Researcher: The target is a LuxR-family regulatory protein from an unclassified Leifsonia, and the binder is an antibody Fv.

Target: MAPVLDSRLPTAEGKALLTLRELSVLDGLLDGCSTPQLAARFDVSVNTVKSHLGSIYRKLAVSNRAEAVKAALHHRLLTNKE

Starting binder: VH: QVQLVQSGAEVKKPGSSVKVSCKASGGTFSDLDISWVRQAPGQGLEWMGWINTELGILNYAQKFQGRVIITADESSNTAYMELNSLKSEDTAVYYCAKRGAVRTPTGRPEGSVALNIWGQGTMVTVSS VL: DIVLTQTPLSLPVSLGDQASISCRSSQSLLDVSGNNRLHWYLQKPGQSPKLLIYKASNRFSGVPDRFSGSGSGTDFTLKISRVEAEDLGVYFCSQNNPYPPITFGAGTKLELK

Here is the predicted structure of the unmutated complex.
Amino acid sequence: MAPVLDSRLPTAEGKALLTLRELSVLDGLLDGCSTPQLAARFDVSVNTVKSHLGSIYRKLAVSNRAEAVKAALHHRLLTNKE
Amino acid sequence: QVQLVQSGAEVKKPGSSVKVSCKASGGTFSDLDISWVRQAPGQGLEWMGWINTELGILNYAQKFQGRVIITADESSNTAYMELNSLKSEDTAVYYCAKRGAVRTPTGRPEGSVALNIWGQGTMVTVSS
Amino acid sequence: DIVLTQTPLSLPVSLGDQASISCRSSQSLLDVSGNNRLHWYLQKPGQSPKLLIYKASNRFSGVPDRFSGSGSGTDFTLKISRVEAEDLGVYFCSQNNPYPPITFGAGTKLELK
């Protein structure tokens, strides 16, 4: 059974929840993927990945990928089971 | 093409410390992303911790918390694992390993989710 | 911690046999991207582990097509269609769900009868 992903996540300021694509991009950051590698993974342009990153950073109230990954680990943003 | 080369075998007395190095070379990278895994003789694999210098990550397995120190020197592309207060049960081969690139079915490079580049291992023997 | 249970722990074969190894996870390994974070390694005596299969079913570069992985969620299988001498050794499954720790199965020793 494939779990239904719950994209609703706690955010610091009550911002909109991360989308499934944004969660997938964040997951790839944790895996150590570069922006071009993420673009290849999702078959999109590098600029599209950068747009997703900007949205993630805004929604998580962080400034860069390291902060985004730390927020994901701290708040357990990437799990849909437990 | 990335290779991980570890320091040589060590024989240690109980209560002492060991520091194993892991130098990354060959290929292009801008950070260190190294996990440490050990294997006691005849036993399975045990993850000890992970450092990623670009992401600012340093995580230790709970079993080793307080005894293990993982560090990195980006200028030399070398990661280190230090294990303190050694006991005979710490006798093991210690590996460093990293996630390297893989290629999608269309040939595009992609970050690997799996540890696909391993060092040769460092035997650490703890005996009185 | 996610527990991976491998069966069998020892698998005696004759060369040319088909071999099948099971790995069962205490939790689903399906991530938010729809990938199963289950990987298979072969460790030959005196060597480092070598990656065979990543994300349940993808053969790593240079791995012969006689190796295949399948499964999803909690149940995974590695198959070798025709065992060769170079395939002998210990097979480990491993998970790296986004959160530490990474864990490994206990291993399956593939050995000659």

Which site are we considering?

Modeller: A surface of helices and a loop, with hydrophobic L23, L30, V69, L73 and L78 alongside acidic D27 and D31. Binder residues always carry the label heavy or light; unlabelled ones are the target's. Numbering is sequential along each chain. All structures and binding effects here are computed and would need experimental confirmation.

Researcher: The starting binder has no reliable pose, so its contacts are unknown. Would light P98Y, in CDR-L3, be worth keeping?

Modeller: No, predicted binding declines. The pose stays uncertain, leaving no contacts to explain why.

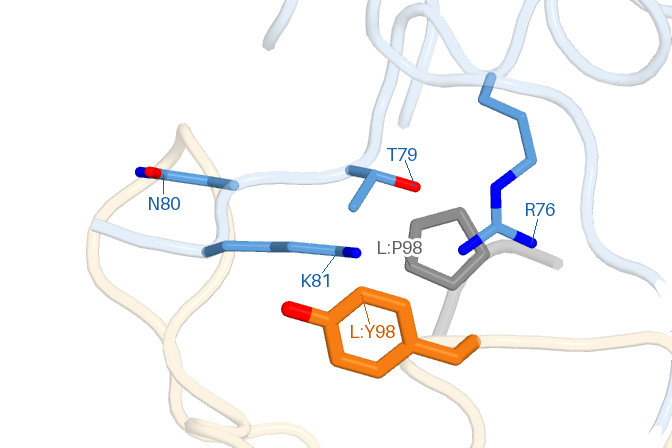
Light P98Y, with the old side chain gray, the new one orange, and target R76, T79, N80 and K81 blue. Dashes in these pictures mark polar contacts in a single prediction; a bond that most other predictions lack is treated as absent in the text.

Researcher: Is binding preserved, improved or reduced following light Y99F, next door?

Modeller: Reduced, in the prediction. The ring loses its hydroxyl, but without a settled pose the cause is unclear.

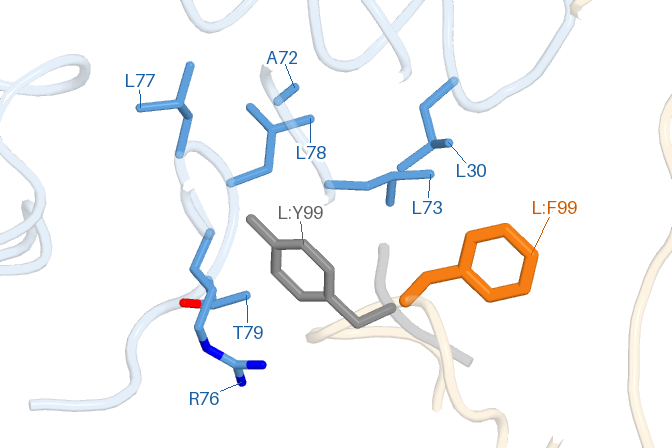
Light Y99F with target L73, R76, L77 and L78.

Researcher: Does heavy S112N in CDR-H3, with light Q27D/R37Y in CDR-L1, gain or lose affinity?

Modeller: It loses predicted affinity. Placement remains unresolved, and no single change can be blamed.

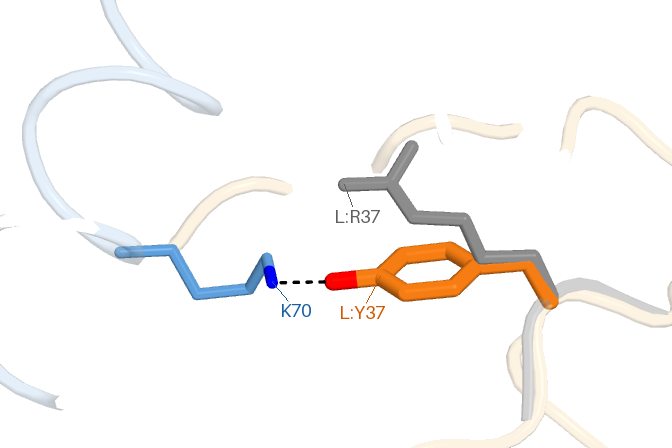
Light R37Y with target K70.

Researcher: Is heavy G111P, in CDR-H3, predicted to bind more strongly?

Modeller: Yes, it appears to bind far more strongly, and becomes the current lead. A credible pose emerges, with the proline against D31 and C33. Replacing flexible glycine may hold the loop in a shape that suits the site.

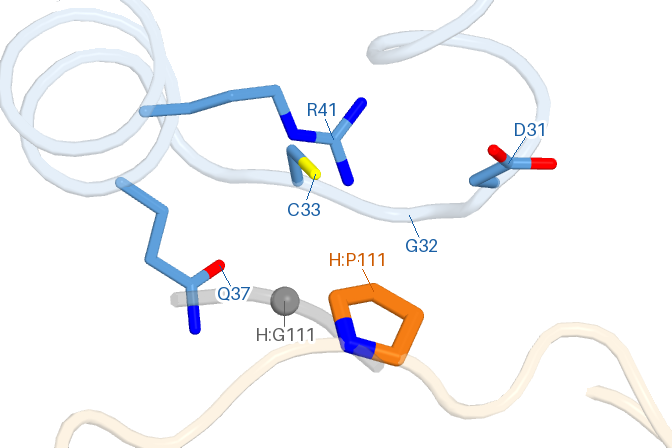
Heavy G111P with target D31, G32 and C33.

Researcher: In this lead, light P98 rests on L78. Is light P98Y harmful or helpful here?

Modeller: Harmful, the prediction suggests. The tyrosine lies against T79 and K81 instead, perhaps a poor exchange for a hydrophobic contact.

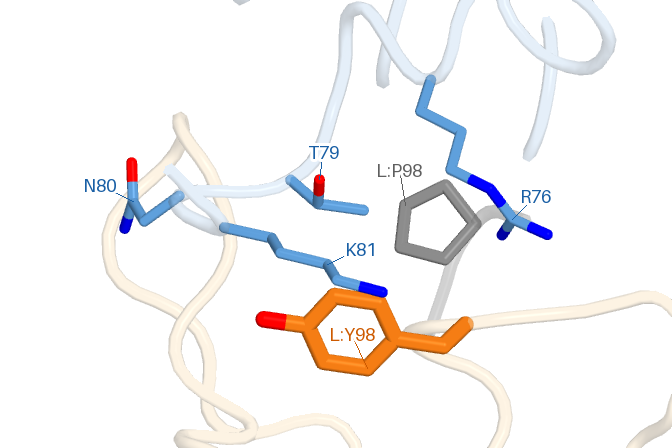
Light P98Y with target T79, N80 and K81.

Researcher: Heavy L55 in CDR-H2 touches V69, while heavy R99 in CDR-H3 touches D31 and hydrogen-bonds to the L30 backbone. Is heavy L55I/R99K worth adopting?

Modeller: No, modelled binding declines. Isoleucine keeps V69 and adds K70, but lysine makes no lasting contact. Losing arginine's reach and hydrogen bond may be the cost.

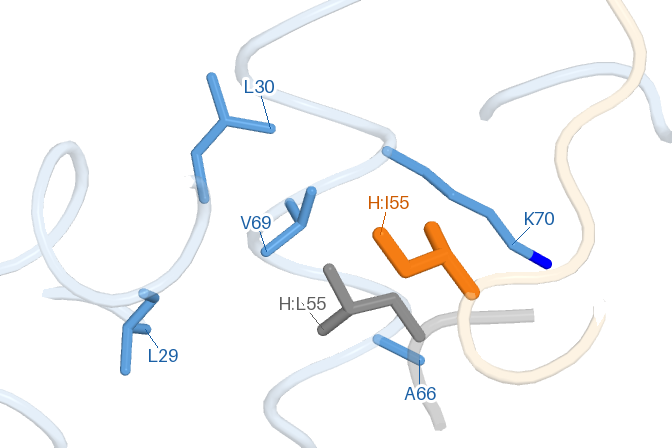
Heavy L55I with target A66, V69 and K70.

Researcher: In CDR-H3, heavy R108 leans on A40 and heavy V113 on D31. How does binding fare after heavy R108G/V113S?

Modeller: It is predicted to fall sharply, and the pose becomes unreliable. Smaller side chains may remove packing, and glycine could loosen the loop.

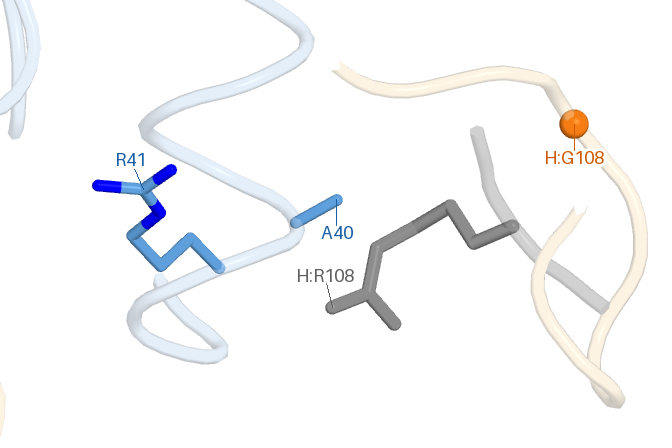
Heavy R108G with target A40 and R41.

Researcher: In CDR-L1, light Q27 has no stable contact and light S33 hydrogen-bonds to D27. Does light Q27E/S33N gain or lose affinity?

Modeller: It loses computed affinity. Asparagine bonds to both S24 and D27, but heavy W50 comes off L30, which may outweigh the added bond.

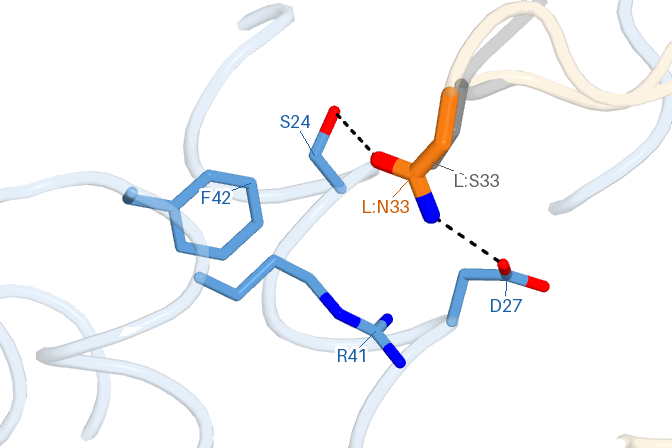
Light S33N with target S24 and D27.

Researcher: Heavy D31 in CDR-H1 has no regular partner, and heavy V113 touches the target's D31. Is heavy D31N/V113K predicted to bind more strongly?

Modeller: Yes, it appears to, and becomes the current lead. Lysine forms salt bridges with D27 and D31, although it nears positive R41 and light R37 loses its bridge to D31. Pairing with both acids probably helps, but the changes come together.

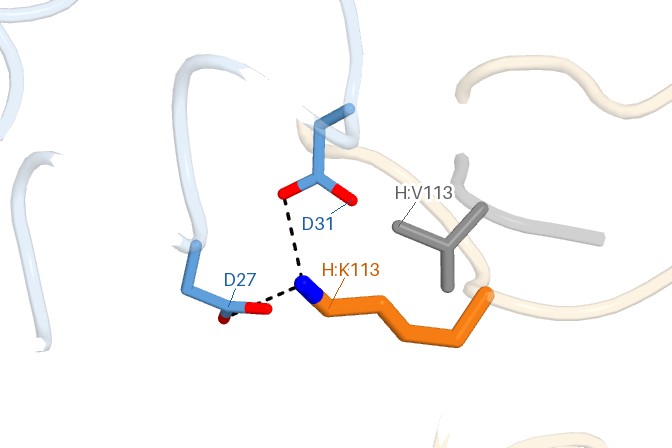
Heavy V113K with target D27 and D31.

Researcher: Is heavy K113N, replacing that bridging lysine, harmful or helpful?

Modeller: Very harmful, by prediction. Asparagine only grazes D31, and both bridges go, although light R37 regains its own to D31. This supports a need for positive charge at heavy 113.

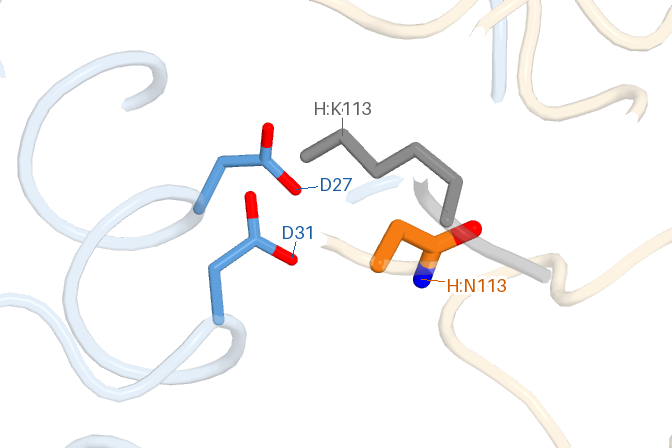
Heavy K113N with target D27 and D31.

Researcher: Heavy R99 contacts the L30 backbone and D31, and light R37 bridges to D27. Would heavy R99K with light R37H be worth keeping?

Modeller: No, predicted binding drops steeply, with no dependable pose. Lysine has fewer hydrogen-bonding options and histidine is shorter and mostly neutral, so either could be responsible.

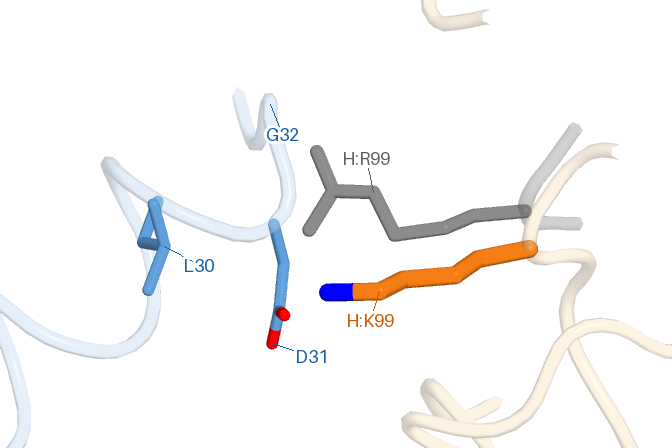
Heavy R99K with target L30, D31 and G32.

Researcher: Heavy I57 in CDR-H2 sits against L73, and light V32 in CDR-L1 against L23 and L78. Is binding preserved, improved or reduced by heavy I57L with light V32R?

Modeller: Greatly reduced, as modelled. Leucine retains L73. Arginine leaves L78, bonds to the L77 backbone and bridges to D27, while heavy K113 and light R37 both lose that acid. Despite new contacts elsewhere, it may be displacing better partners.

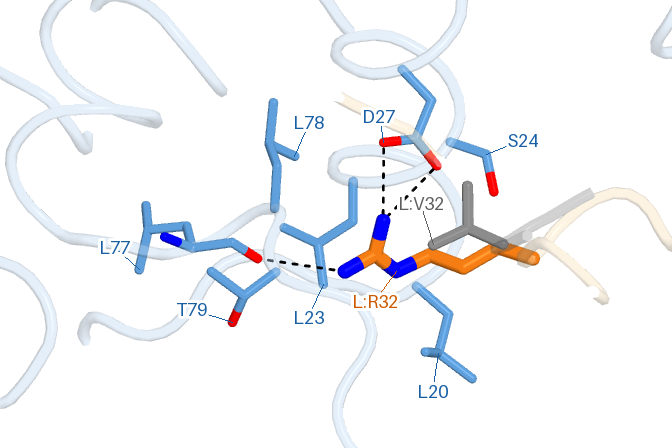
Light V32R with target L23, D27, L77 and L78.

Researcher: Heavy R103 in CDR-H3 makes no persistent contact. In CDR-L3, light N97 brushes T79 and N80, and light P98 touches L78 and T79. Does heavy R103E with light N97T/P98Y gain or lose affinity?

Modeller: It loses a great deal of predicted affinity. The mutant cannot be placed reliably, so contacts cannot identify the cause.

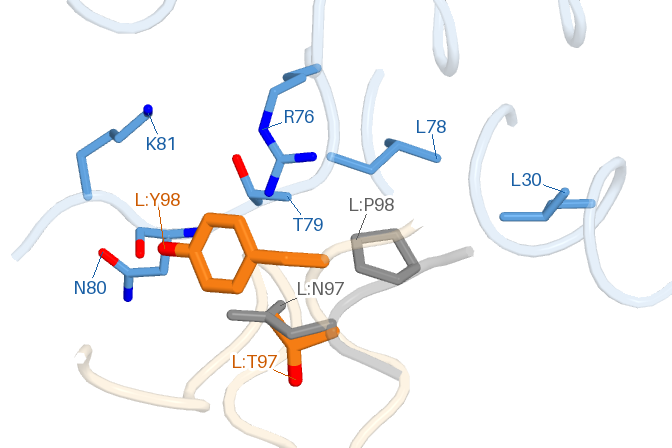
Light N97T/P98Y overlaid on the earlier pose, with target L78, T79 and N80.

Researcher: Light R37 pairs with D27. Is light R37Y alone predicted to bind more strongly?

Modeller: No, it is expected to bind far more weakly, without a clear pose. Neutral tyrosine cannot form the salt bridge, which likely anchors this loop.

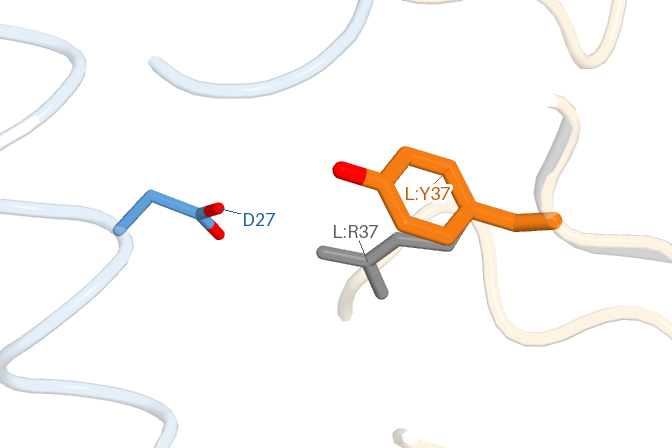
Light R37Y overlaid on the earlier pose, with target D27.

Researcher: Light D31, in CDR-L1, sits near the similarly charged D27. Is light D31L harmful or helpful?

Modeller: Very harmful, according to the prediction, and the pose becomes uncertain. Removing the repulsion does not explain that; perhaps aspartate supports the loop's shape or leucine suits these polar surroundings poorly.

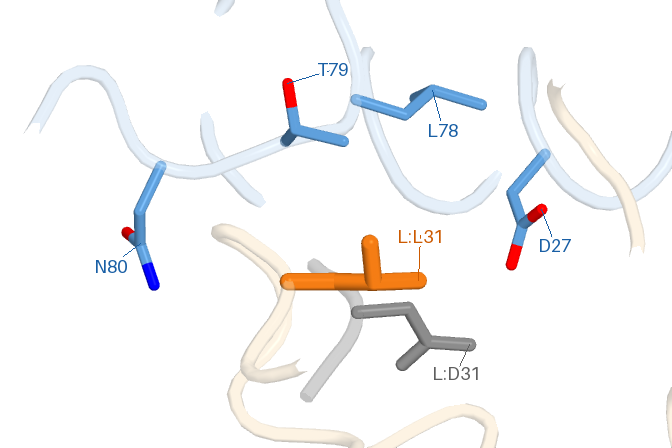
Light D31L with target D27, L78, T79 and N80.

Researcher: Heavy W50 in CDR-H2 lies against L30, and light R37 bridges to D27. Is heavy W50Y with light R37N worth adopting?

Modeller: No, computed binding declines sharply and no convincing pose remains. Losing the arginine's charge could suffice, though the smaller ring may also contribute.

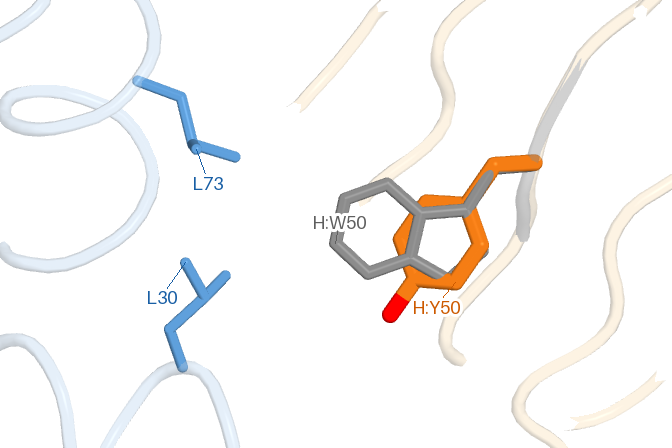
Heavy W50Y overlaid on the earlier pose, with target L30 and L73.

Researcher: Light P98 touches L78 and T79, while heavy R103 and CDR-L3's light I102 lack consistent contacts. Is binding preserved, improved or reduced following heavy R103E with light P98Y/I102Y?

Modeller: Improved, in the prediction, making this the current lead. Light Y98 hydrogen-bonds to D27 and nestles against L30 and L78, while the other two new residues have no lasting partners. The ring plausibly helps, yet light P98Y alone loses in earlier backgrounds. The losing mutant with light N97T in place of light I102Y also suggests that context matters.

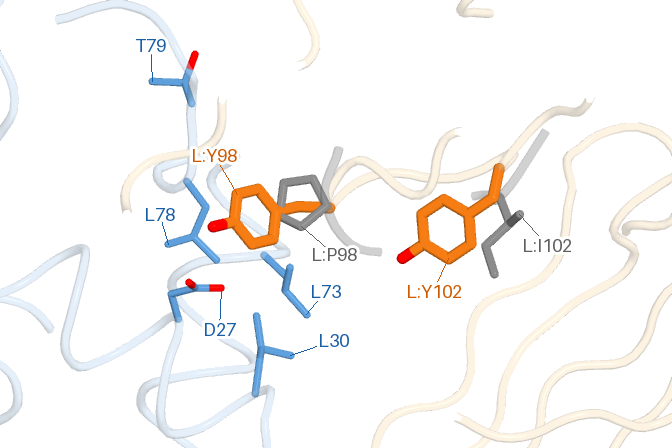
Light P98Y/I102Y with target D27, L30 and L78.

Researcher: Heavy G56, in CDR-H2, only skims K70. Is heavy G56Y predicted to bind more strongly?

Modeller: No, modelled binding is weaker. Tyrosine reaches A66, but the loop may need glycine's small size or backbone freedom.

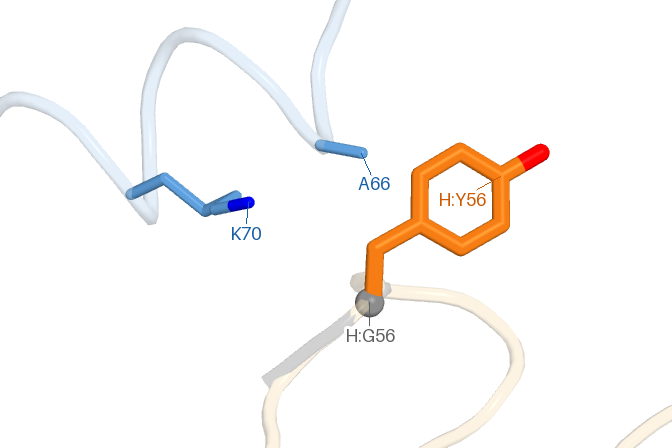
Heavy G56Y with target A66 and K70.

Researcher: Which design comes out best overall?

Modeller: The one carrying heavy D31N/R103E/G111P/V113K and light P98Y/I102Y. It is predicted to bind far better than the start, with moderate confidence in its interface.

Final binder: VH: QVQLVQSGAEVKKPGSSVKVSCKASGGTFSNLDISWVRQAPGQGLEWMGWINTELGILNYAQKFQGRVIITADESSNTAYMELNSLKSEDTAVYYCAKRGAVETPTGRPEPSKALNIWGQGTMVTVSS VL: DIVLTQTPLSLPVSLGDQASISCRSSQSLLDVSGNNRLHWYLQKPGQSPKLLIYKASNRFSGVPDRFSGSGSGTDFTLKISRVEAEDLGVYFCSQNNYYPPYTFGAGTKLELK

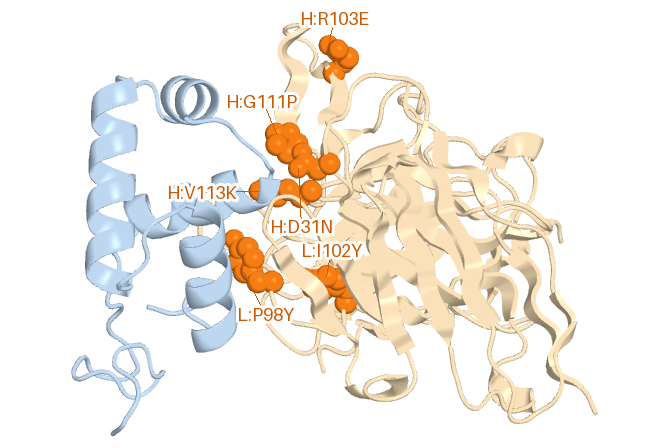
The final complex, with the target pale blue, the binder pale orange and side chains differing from the start as orange spheres.

Researcher: What does this target want from a binder?

Modeller: The predictions favor long, positive side chains around its two acids: heavy K113 bridging both, light R37 at D27, and heavy R99 at D31 and the L30 backbone. Proline at heavy 111 packs against D31 and probably steadies CDR-H3, while light S33 offers D27 a small hydrogen-bond donor.

They also favor hydrophobic cover nearby: heavy L55 on L30, A66 and V69, light V32 on L23 and L78, and light Y99 on L73, R76 and L78, with hydrogen bonds to the target loop's backbone. Tyrosine at light 98 can span D27 and the leucines, but is favored only in the combination with heavy R103E and light I102Y.

They argue against removing those positive anchors, putting leucine at light 31 or adding bulk at heavy 56. Less certainly, since the changes come in pairs, they discourage trimming CDR-H3's contacting side chains or crowding D27 with another arginine at light 32.